A tyrosine on a helix is the only aromatic residue in a largely hydrophobic patch of tRNA pseudouridine synthase C, the target of this nanobody design.

The target sequence: MIIVNKPCGILVQGDKTGDTPLLDIIKEYIKVKYSKQGNVFLGLVNRIDRPTSGIVIFAKTSKALSRMNEKLKKREIKKLYWLIISNTFESREGKLEGWFKKDSKKNKSFFNQEKQTNSKYGCLTYKKIQTLEKYCKIEVDLITGRHHQIRCNFSNIGYPILGDLKYGSKRSNKDGGIYLHSRQVTFIHPVSKKEISIQANPPMRGLWNVSPSY

The starting nanobody: QVQLQESGGGLVQPGGSLRLSCAASGFTFSSSAMSWVRQAPEKGLEWVSTIEADGSTTYYKDSVKGRFTVSRDNAKNTLYLQMNSLKPEDAAQYYCARELELLSDGDRHPLFLRGQGTQVTVSS

In silico complex, binder last:
């Protein structure tokens, strides 16, 4: 497997913009490193949004991809995220759960406490890990992986992720990113059967790089 | 939308100088550490130099220390490499690069997002 710390603003997989995605960059890396002729297989295990930074997992074989996809379906991959919101958020820890429905035309998800037609259950837990002068840093244990789940959940409780204009932040960040980072993944490797735990450091910029103010 | 465009390469004699430039767009240049890498014919990519986002700290491959100077102008979104006392072994395609971090196999090592490159040829 290949595991990468994605910076903000890079697509994981190609879309209509034609911008070079991370998938293609990693295929070229493999081709050069191993002096391969012709096409290289690389399977995407997980996605993170273009404005999100952090861990992306690729499988080098179709068999490994299939096994990792089963682990995702069975919730056998532990995923920790970090995010930054207003410091007026007073909860030290909690759980956000409910029902998510994707609007494909808007490329946006909507949250409801009650089950809706074509909605899917989602759950995460969180804890505050750092307080800054105007903001705080939250660690999220992402139990389910619904489309835009973290972004949608925090917006719905009145605390959009800093820079996330789509979900209600009042201003964007200059790099087009949001303060959401895939921090750590833990799973049992499907072949070696060893526990894999990988951390990615957040971008060394802005509020990710600030000491506590209290 | 990330674009890196290198320029300033050419043919020089041993002991000569060149100044390479890289115009960057499509990302926040001032928040990104930047590198120069090079590739000679039939060789792999070789790291040459890195500069931190704010320009405060620079790093060099041992074989170029004292001869090469990396710098940046964050207001112009431009990375520079001043190359002095050029040697035949410095001849290569030079690339401006933004590093990606590879986390797999327990070892961290850089991957490079790079431009088209600019050719440096050193011959008498």
């Amino acid at each position: 497997m290949i595991i990468v710390n994605k910076p903000c603003g890079i697509l994981v997989q190609g879309d209509k913009t034609g911008d070079t995605p991370l998938l293609d960059i990693i295929k070229e890396y493999i081709k050069v490193k191993y002096s391969k002729q012709g096409n290289v297989f690389l399977g995407l295990v997980n996605r993170i949004d273009r404005p999100t930074s952090g861990i992306v997992i690729f499988a080098k074989t179709s068999k490994a991809l299939s096994r990792m996809n089963e682990k995702l379906k069975k919730r056998e991959i532990k995923k920790l995220y970090w995010l930054i919101i207003s410091n007026t958020f007073e909860s030290r820890e909690g759980k956000l759960e409910g029902w998510f429905k994707k609007d494909s035309k808007k490329n946006k998800s909507f949250f409801n406490q009650e089950k809706q037609t074509n909605s899917k259950y989602g759950c995460l837990t969180y804890k505050k890990i750092q307080t800054l002068e105007k903001y705080c840093k939250i660690e999220v244990d992402l139990i389910t992986g619904r489309h835009h789940q973290i972004r949608c959940n925090f917006s719905n409780i009145g605390y959009p992720i800093l820079g996330d204009l789509k979900y209600g932040s009042k201003r964007s960040n200059k790099d087009g990113g949001i303060y959401l980072h895939s921090r750590q993944v833990t799973f049992i490797h499907p072949v070696s059967k060893k526990e894999i735990s990988i951390q990615a450091n957040p971008p060394m910029r802005g509020l990710w790089n600030v000491s506590p103010s209290y | 939308q990330v674009q890196l465009q290198e320029s300033g390469g050419g043919l020089v004699q041993p002991g000569g100088s060149l100044r390479l430039s890289c115009a960057a767009s499509g990302f926040t240049f001032s928040s990104s550490a930047m590198s120069w890498v090079r590739q000679a014919p039939e060789k792999g990519l070789e790291w040459v130099s890195t500069i931190e986002a704010d320009g405060s700290t620079t790093y060099y491959k041992d074989s170029v220390k004292g001869r090469f100077t990396v710098s940046r102008d964050n207001a112009k979104n431009t990375l520079y490499l001043q190359m002095n006392s050029l040697k035949p072994e410095d001849a290569a395609q030079y690339y401006c690069a933004r590093e990606l971090e590879l986390l797999s196999d327990g070892d961290r090592h850089p991957l490079f997002l790079r431009g088209q490159g600019t050719q440096v040829t050193v011959s008498s």

Every structure and outcome here is computed, with nothing measured in a lab. Numbering runs sequentially along each chain, not by an antibody scheme. Mutated residues always belong to the binder, and their contact partners to the target. Positions 98 to 113 lie in CDR3, the nanobody's third binding loop.

Round 1 is L103->Q. The leucine sits among target I3, V4, N5, I198 and A200, pairing its backbone with that of I3. The mutation is predicted to destabilize the complex. No reliable pose emerges, probably because a polar amide suits this greasy cluster poorly.

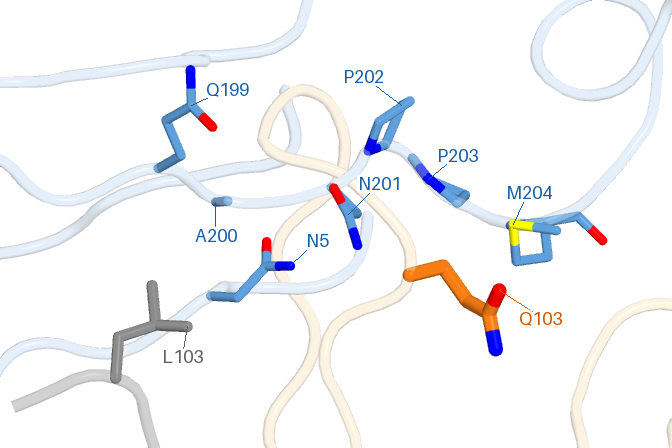
L103->Q laid onto the earlier pose, with the old side chain gray, the new one orange, and target residues including N5, A200 and M204 blue. Only one of the repeated predictions is pictured each time, with dashes for its possible hydrogen bonds; some don't hold up in repeat predictions, and the text doesn't count them.

Round 2 tries R98->V + L100->Y + R108->Q. R98 and L100 both rest against target P7, while R108 has no regular partner. Computed binding goes down. The variant cannot be placed with confidence, leaving the responsible mutation unclear.

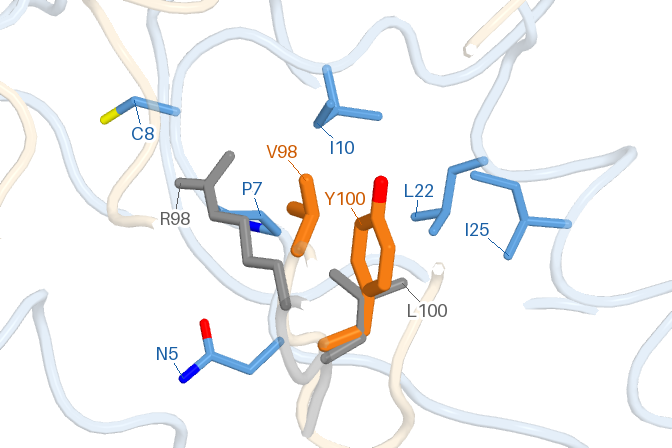
R98->V and L100->Y near target P7, I10, L22 and I25.

Round 3 combines E101->D + S104->I + L111->F. E101 hydrogen-bonds to target N5, S104 touches I2 and pairs with the I3 backbone, and L111 leans on Y29. This is expected to be a weaker binder. Its position on the target is uncertain, so contacts offer no explanation.

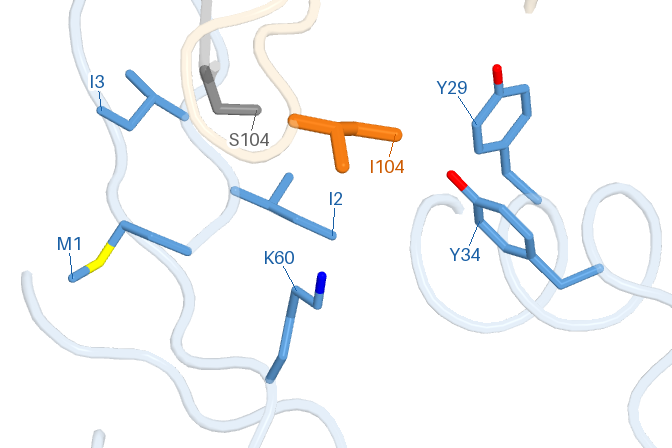
S104->I with target M1, I2 and I3.

Round 4 takes L100->Y alone, replacing the leucine beside target P7. The mutation is expected to reduce affinity. There is no dependable pose, but a tyrosine ring may be too bulky here.

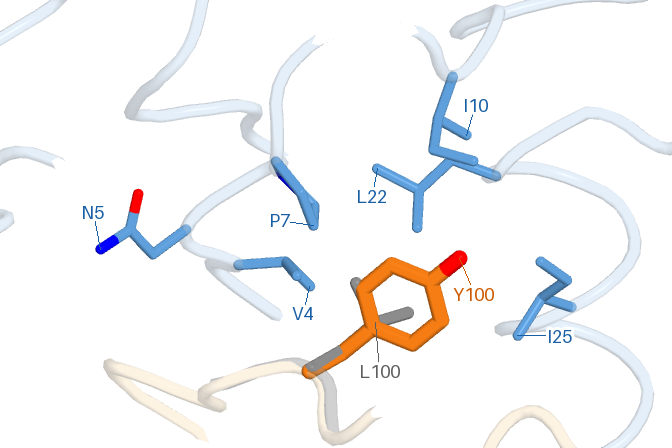
L100->Y among target P7, I10, L22 and I25.

Round 5 is S104->W + D105->I + L111->Y. S104 lies along target I2 and I3, D105 makes no lasting contact, and L111 meets Y29. The set is predicted to destabilize the complex. Crowding by the new rings is conceivable, though no settled pose shows it.

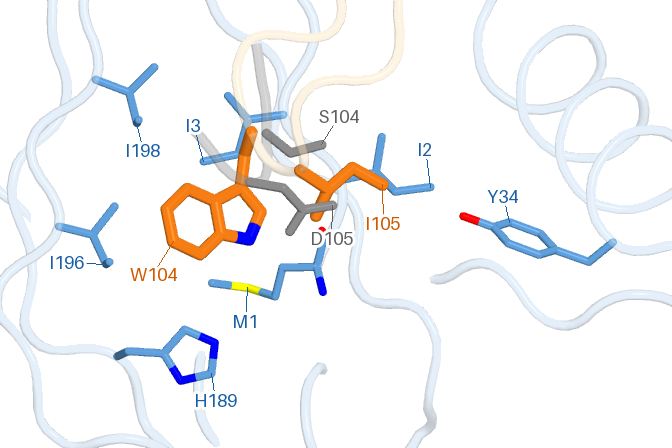
S104->W and D105->I near target M1, I2, I3 and I198.

Round 6 makes L100->I, again at the contact with target P7. Computed binding goes up, and this replaces the start as the working design. The isoleucine keeps P7 and reaches L22 and I25 on the target helix. The pose shifts too, bringing binder S31 to D175, R98 to I10, and D105 into a salt bridge with K60. Since leucine and isoleucine are the same size, shape is the likely reason: branching nearer the backbone seems to fit this surface better.

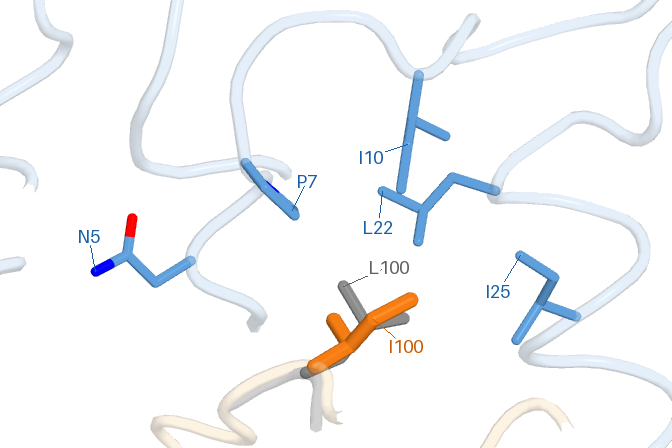
L100->I with target P7, L22 and I25.

Round 7, D105->N, removes a charge that now pairs with target K33 and K60. Computed binding is essentially unchanged, and the aspartate stays. The asparagine has no consistent partner, suggesting that those salt bridges add little, as is common for ion pairs exposed to water.

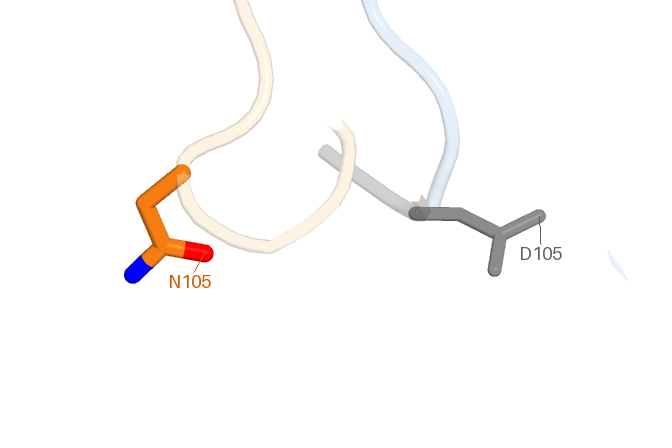
D105->N, with the old binder laid onto the new pose and no target residue close enough to draw.

Round 8 brings S32->Y + E101->Q + D107->E. Binder S32, in CDR1, and D107 have no stable contacts, while E101 bonds to target N5. The combination is expected to enhance affinity and becomes the working design. Q101 preserves the N5 bonds, and E107 gains a hydrogen bond to Y29 and a salt bridge to K33. As the pose shifts, binder H109 forms a backbone hydrogen bond to Y29, while Q1, S31 and R98 lose contacts. Glutamate's longer reach may help, but no mutation is isolated.

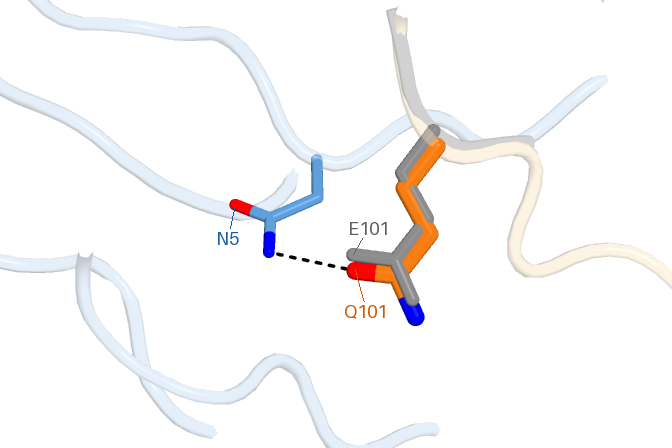
E101->Q beside target N5.

Round 9 tests L102->D + P110->L + L113->T. L102 lies against target Y29, P110 grazes the same residue, and L113 contacts I10. Computed binding drops steeply. No credible pose remains, perhaps because hydrophobic contacts have been handed to charged or polar side chains.

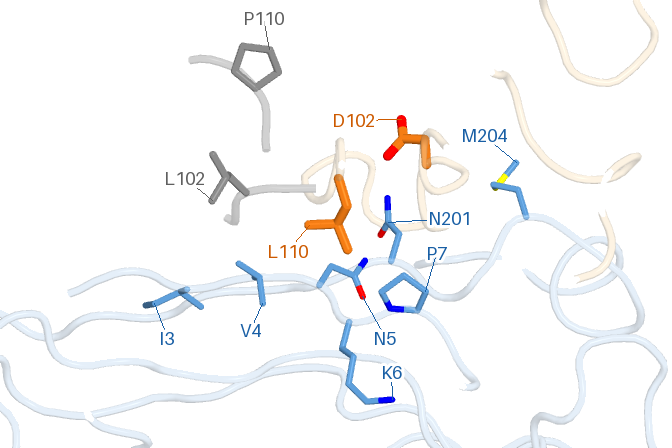
L102->D and P110->L laid onto the earlier pose, with target I3, N5, P7 and M204.

Round 10 is F112->W, at a phenylalanine that only brushes target I25. It is predicted to stabilize the complex and is carried forward. The tryptophan is just as marginal against I25, so its own contacts do not explain the gain. Elsewhere, binder D105 bonds to Y29 and takes over the K33 salt bridge from E107.

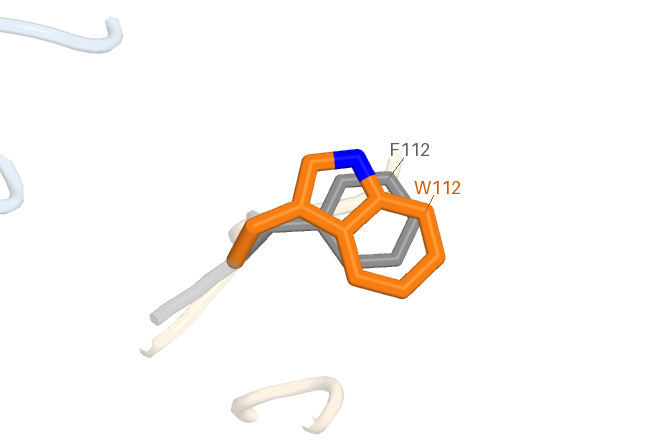
F112->W, with no target residue near enough to show.

Round 11 applies S104->I + H109->G + L111->F. S104 hydrogen-bonds to the backbone of target M1 and I3, H109 rests on Y29, and L111 spans I25, I26 and Y29. The result is expected to be a stronger binder and becomes the working design. I104 trades the hydrogen bonds for packing along M1, I2 and I3, while G109 and F111 hardly reach the helix. Binder Q1 gains a backbone bond with K174, S31 meets M204 and I100 meets V4, as R98 and D105 lose contacts. Both S104->I and L111->F were in the unfavorable round 3, so the accompanying mutations or the changed background seem to matter.

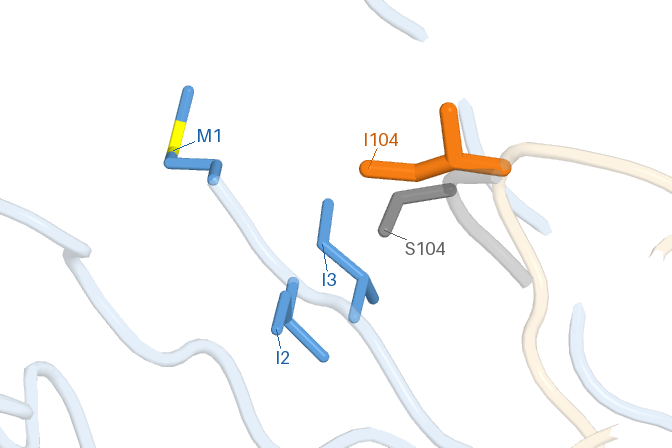
S104->I alongside target M1, I2 and I3.

Round 12 tries Q101->D, where the glutamine hydrogen-bonds to target N5 and also pairs with its backbone. The mutation is expected to reduce affinity sharply. The pose becomes unreliable. Glutamate made these bonds earlier, so aspartate's shorter reach is a likelier problem than charge alone.

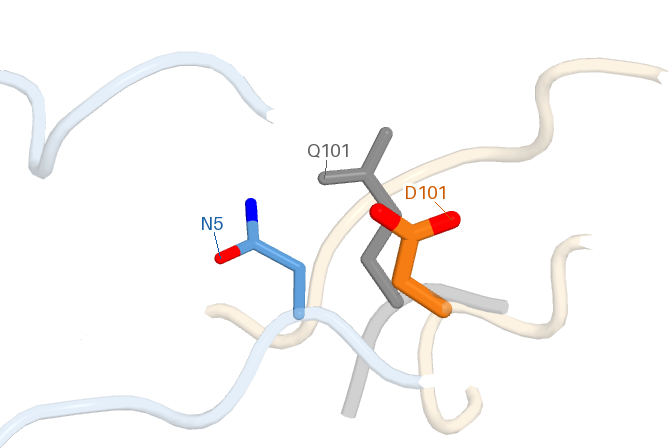
Q101->D next to target N5.

Round 13 is I100->L + G109->V + F111->S. I100 nestles among target V4, I10, L22 and I25, while G109 and F111 skim Y29 and I25, respectively. This is expected to be a much weaker binder. It adopts a different pose, with L100 on P7 and I10, V109 on Y29, and S111 just reaching I10. Losing the isoleucine's helix contacts is a plausible cause given round 6, though the other mutations may contribute.

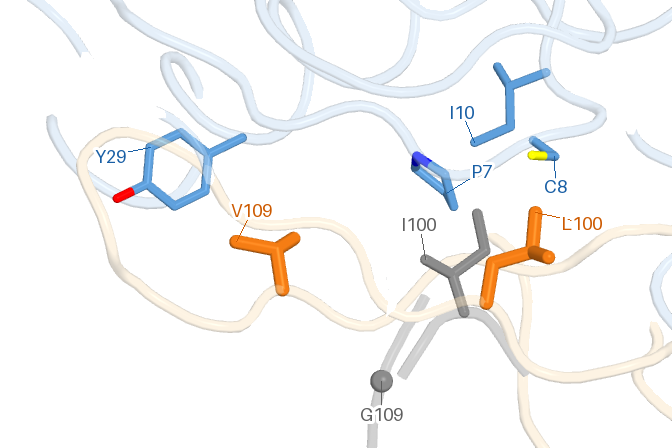
I100->L and G109->V with target P7, I10 and Y29, the old binder laid onto the new pose.

Round 14 makes W112->R. By now the tryptophan has settled against target P7 and I10. The swap is predicted to destabilize the complex severely. No trustworthy pose is found, and a flexible, charged side chain is presumably a poor substitute for a ring on this nonpolar loop surface.

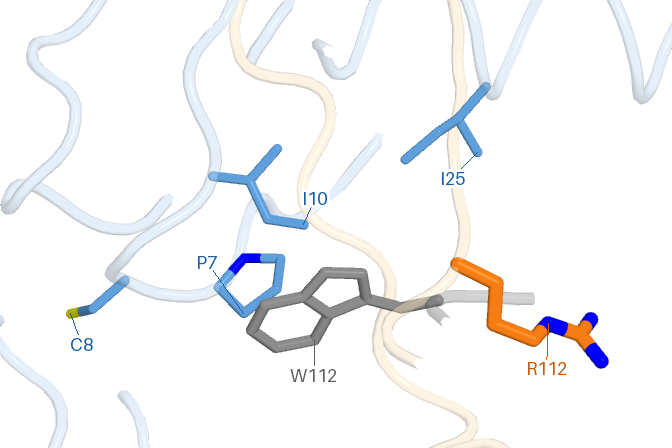
W112->R laid onto the earlier pose, near target P7, C8, I10 and I25.

Round 15 tests P110->L alone, with the proline now lying on target I26 and Y29. Computed binding goes down. Leucine keeps both partners, but distant contacts rearrange: binder T28 picks up K174 and D175, and Y32 picks up P7, while Q1 loses K174, S31 leaves M204, and Y32 loses its hydrogen bond to M204. Proline's rigidity may help orient the whole binder.

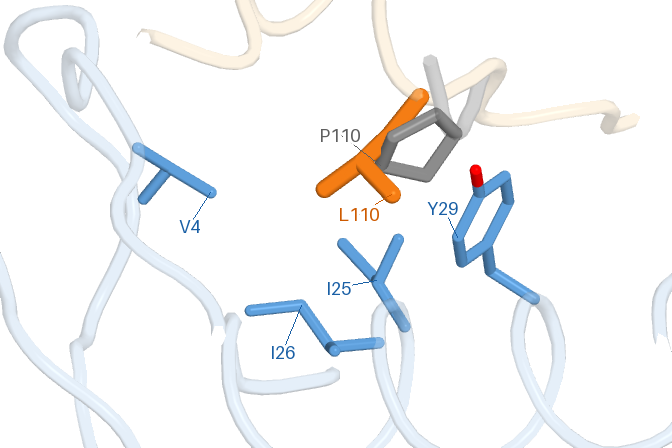
P110->L with target I25, I26 and Y29.

Round 16 is Q101->M, at the hydrogen-bonding partner of target N5. A large loss of affinity is expected. The binder has no well-defined placement. Methionine has roughly glutamine's length but lacks its amide, which suggests that this position needs polarity as well as reach.

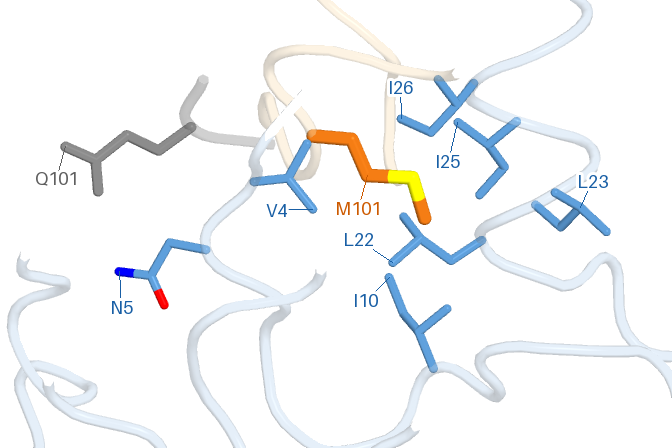
Q101->M laid onto the earlier pose, with target V4, N5, L22 and I25.

Round 17 combines L103->D + E107->R + W112->Y. L103 occupies the cluster around target I3 and I198, E107 again pairs with K33, and W112 covers P7 and I10. Computed binding falls far below that of the working design. Without a firm pose, the suspects include a charge in the hydrophobic cluster and an arginine facing a lysine.

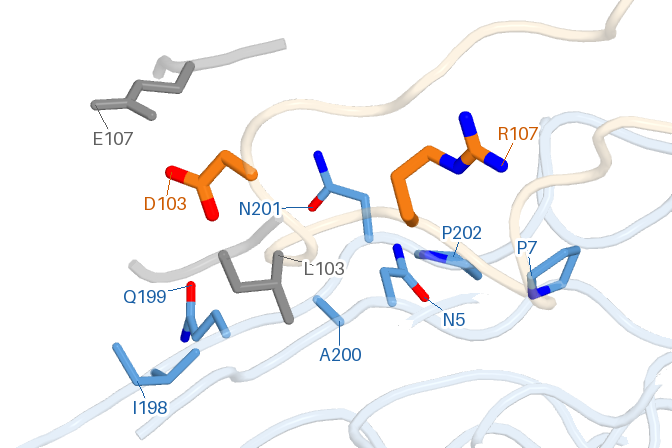
L103->D and E107->R laid onto the earlier pose, near target N5, I198 and A200.

Round 18 tries S31->R + Y32->A + L103->G. Binder S31 and Y32 both touch target M204, with Y32 also bonding to its backbone, and L103 sits between I3 and I198. The set is predicted to destabilize the complex greatly. No clear pose survives. Stripping away the leucine and tyrosine side chains probably costs packing, though the three effects cannot be separated.

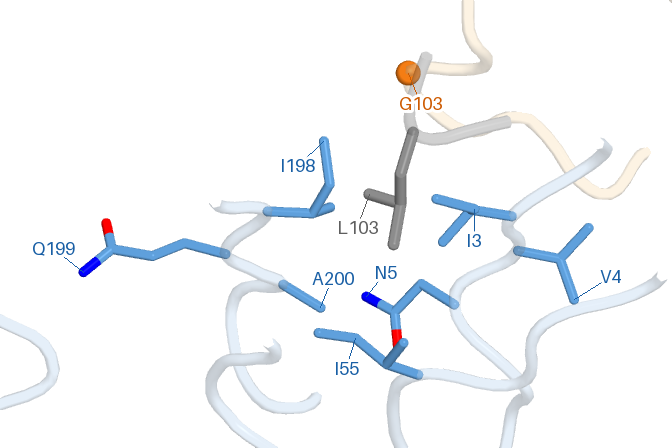
L103->G amid target I3, V4, N5, I198 and A200.

The best design is the one from round 11, carrying S32->Y + L100->I + E101->Q + S104->I + D107->E + H109->G + L111->F + F112->W. It is expected to be a far stronger binder than the start, although its modelled interface is only moderately confident.

Its sequence: QVQLQESGGGLVQPGGSLRLSCAASGFTFSSYAMSWVRQAPEKGLEWVSTIEADGSTTYYKDSVKGRFTVSRDNAKNTLYLQMNSLKPEDAAQYYCAREIQLLIDGERGPFWLRGQGTQVTVSS

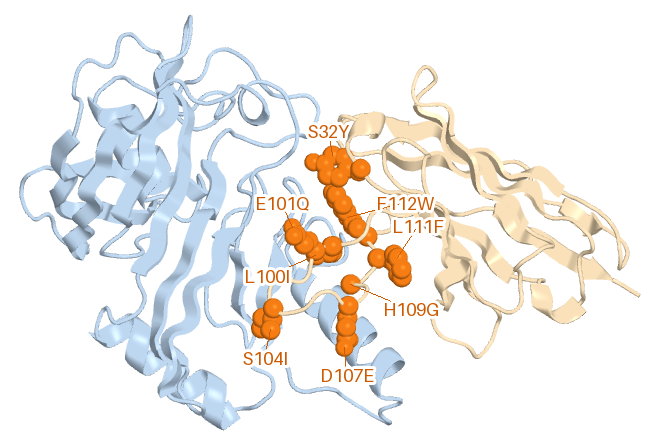
The whole final complex, with the target pale blue, the binder pale orange, and side chains that differ from the start as orange spheres.

Against this target, the predictions favor a CDR3 that pairs its backbone with the strand at I3 and N5 and surrounds that pairing with hydrophobic side chains. Single mutations make the best case. They point to isoleucine at binder position 100 for target L22 and I25, a long hydrogen-bonding residue such as glutamine at 101 for N5, and leucine at 103 for the cluster around I3 and I198. They also support proline at 110 against I26 and Y29, and tryptophan at 112 against P7 and I10.

Less certain, because they were only changed in groups, are binder L102 on Y29, I104 along the target's first residues, E107 opposite K33, and Y32 on M204. The predictions disfavor tyrosine at 100, a short or nonpolar residue at 101, polar or charged replacements at 103, leucine at 110 and arginine at 112. Close nonpolar fit and the bonds to target N5 appear to count for more than salt bridges from binder position 105.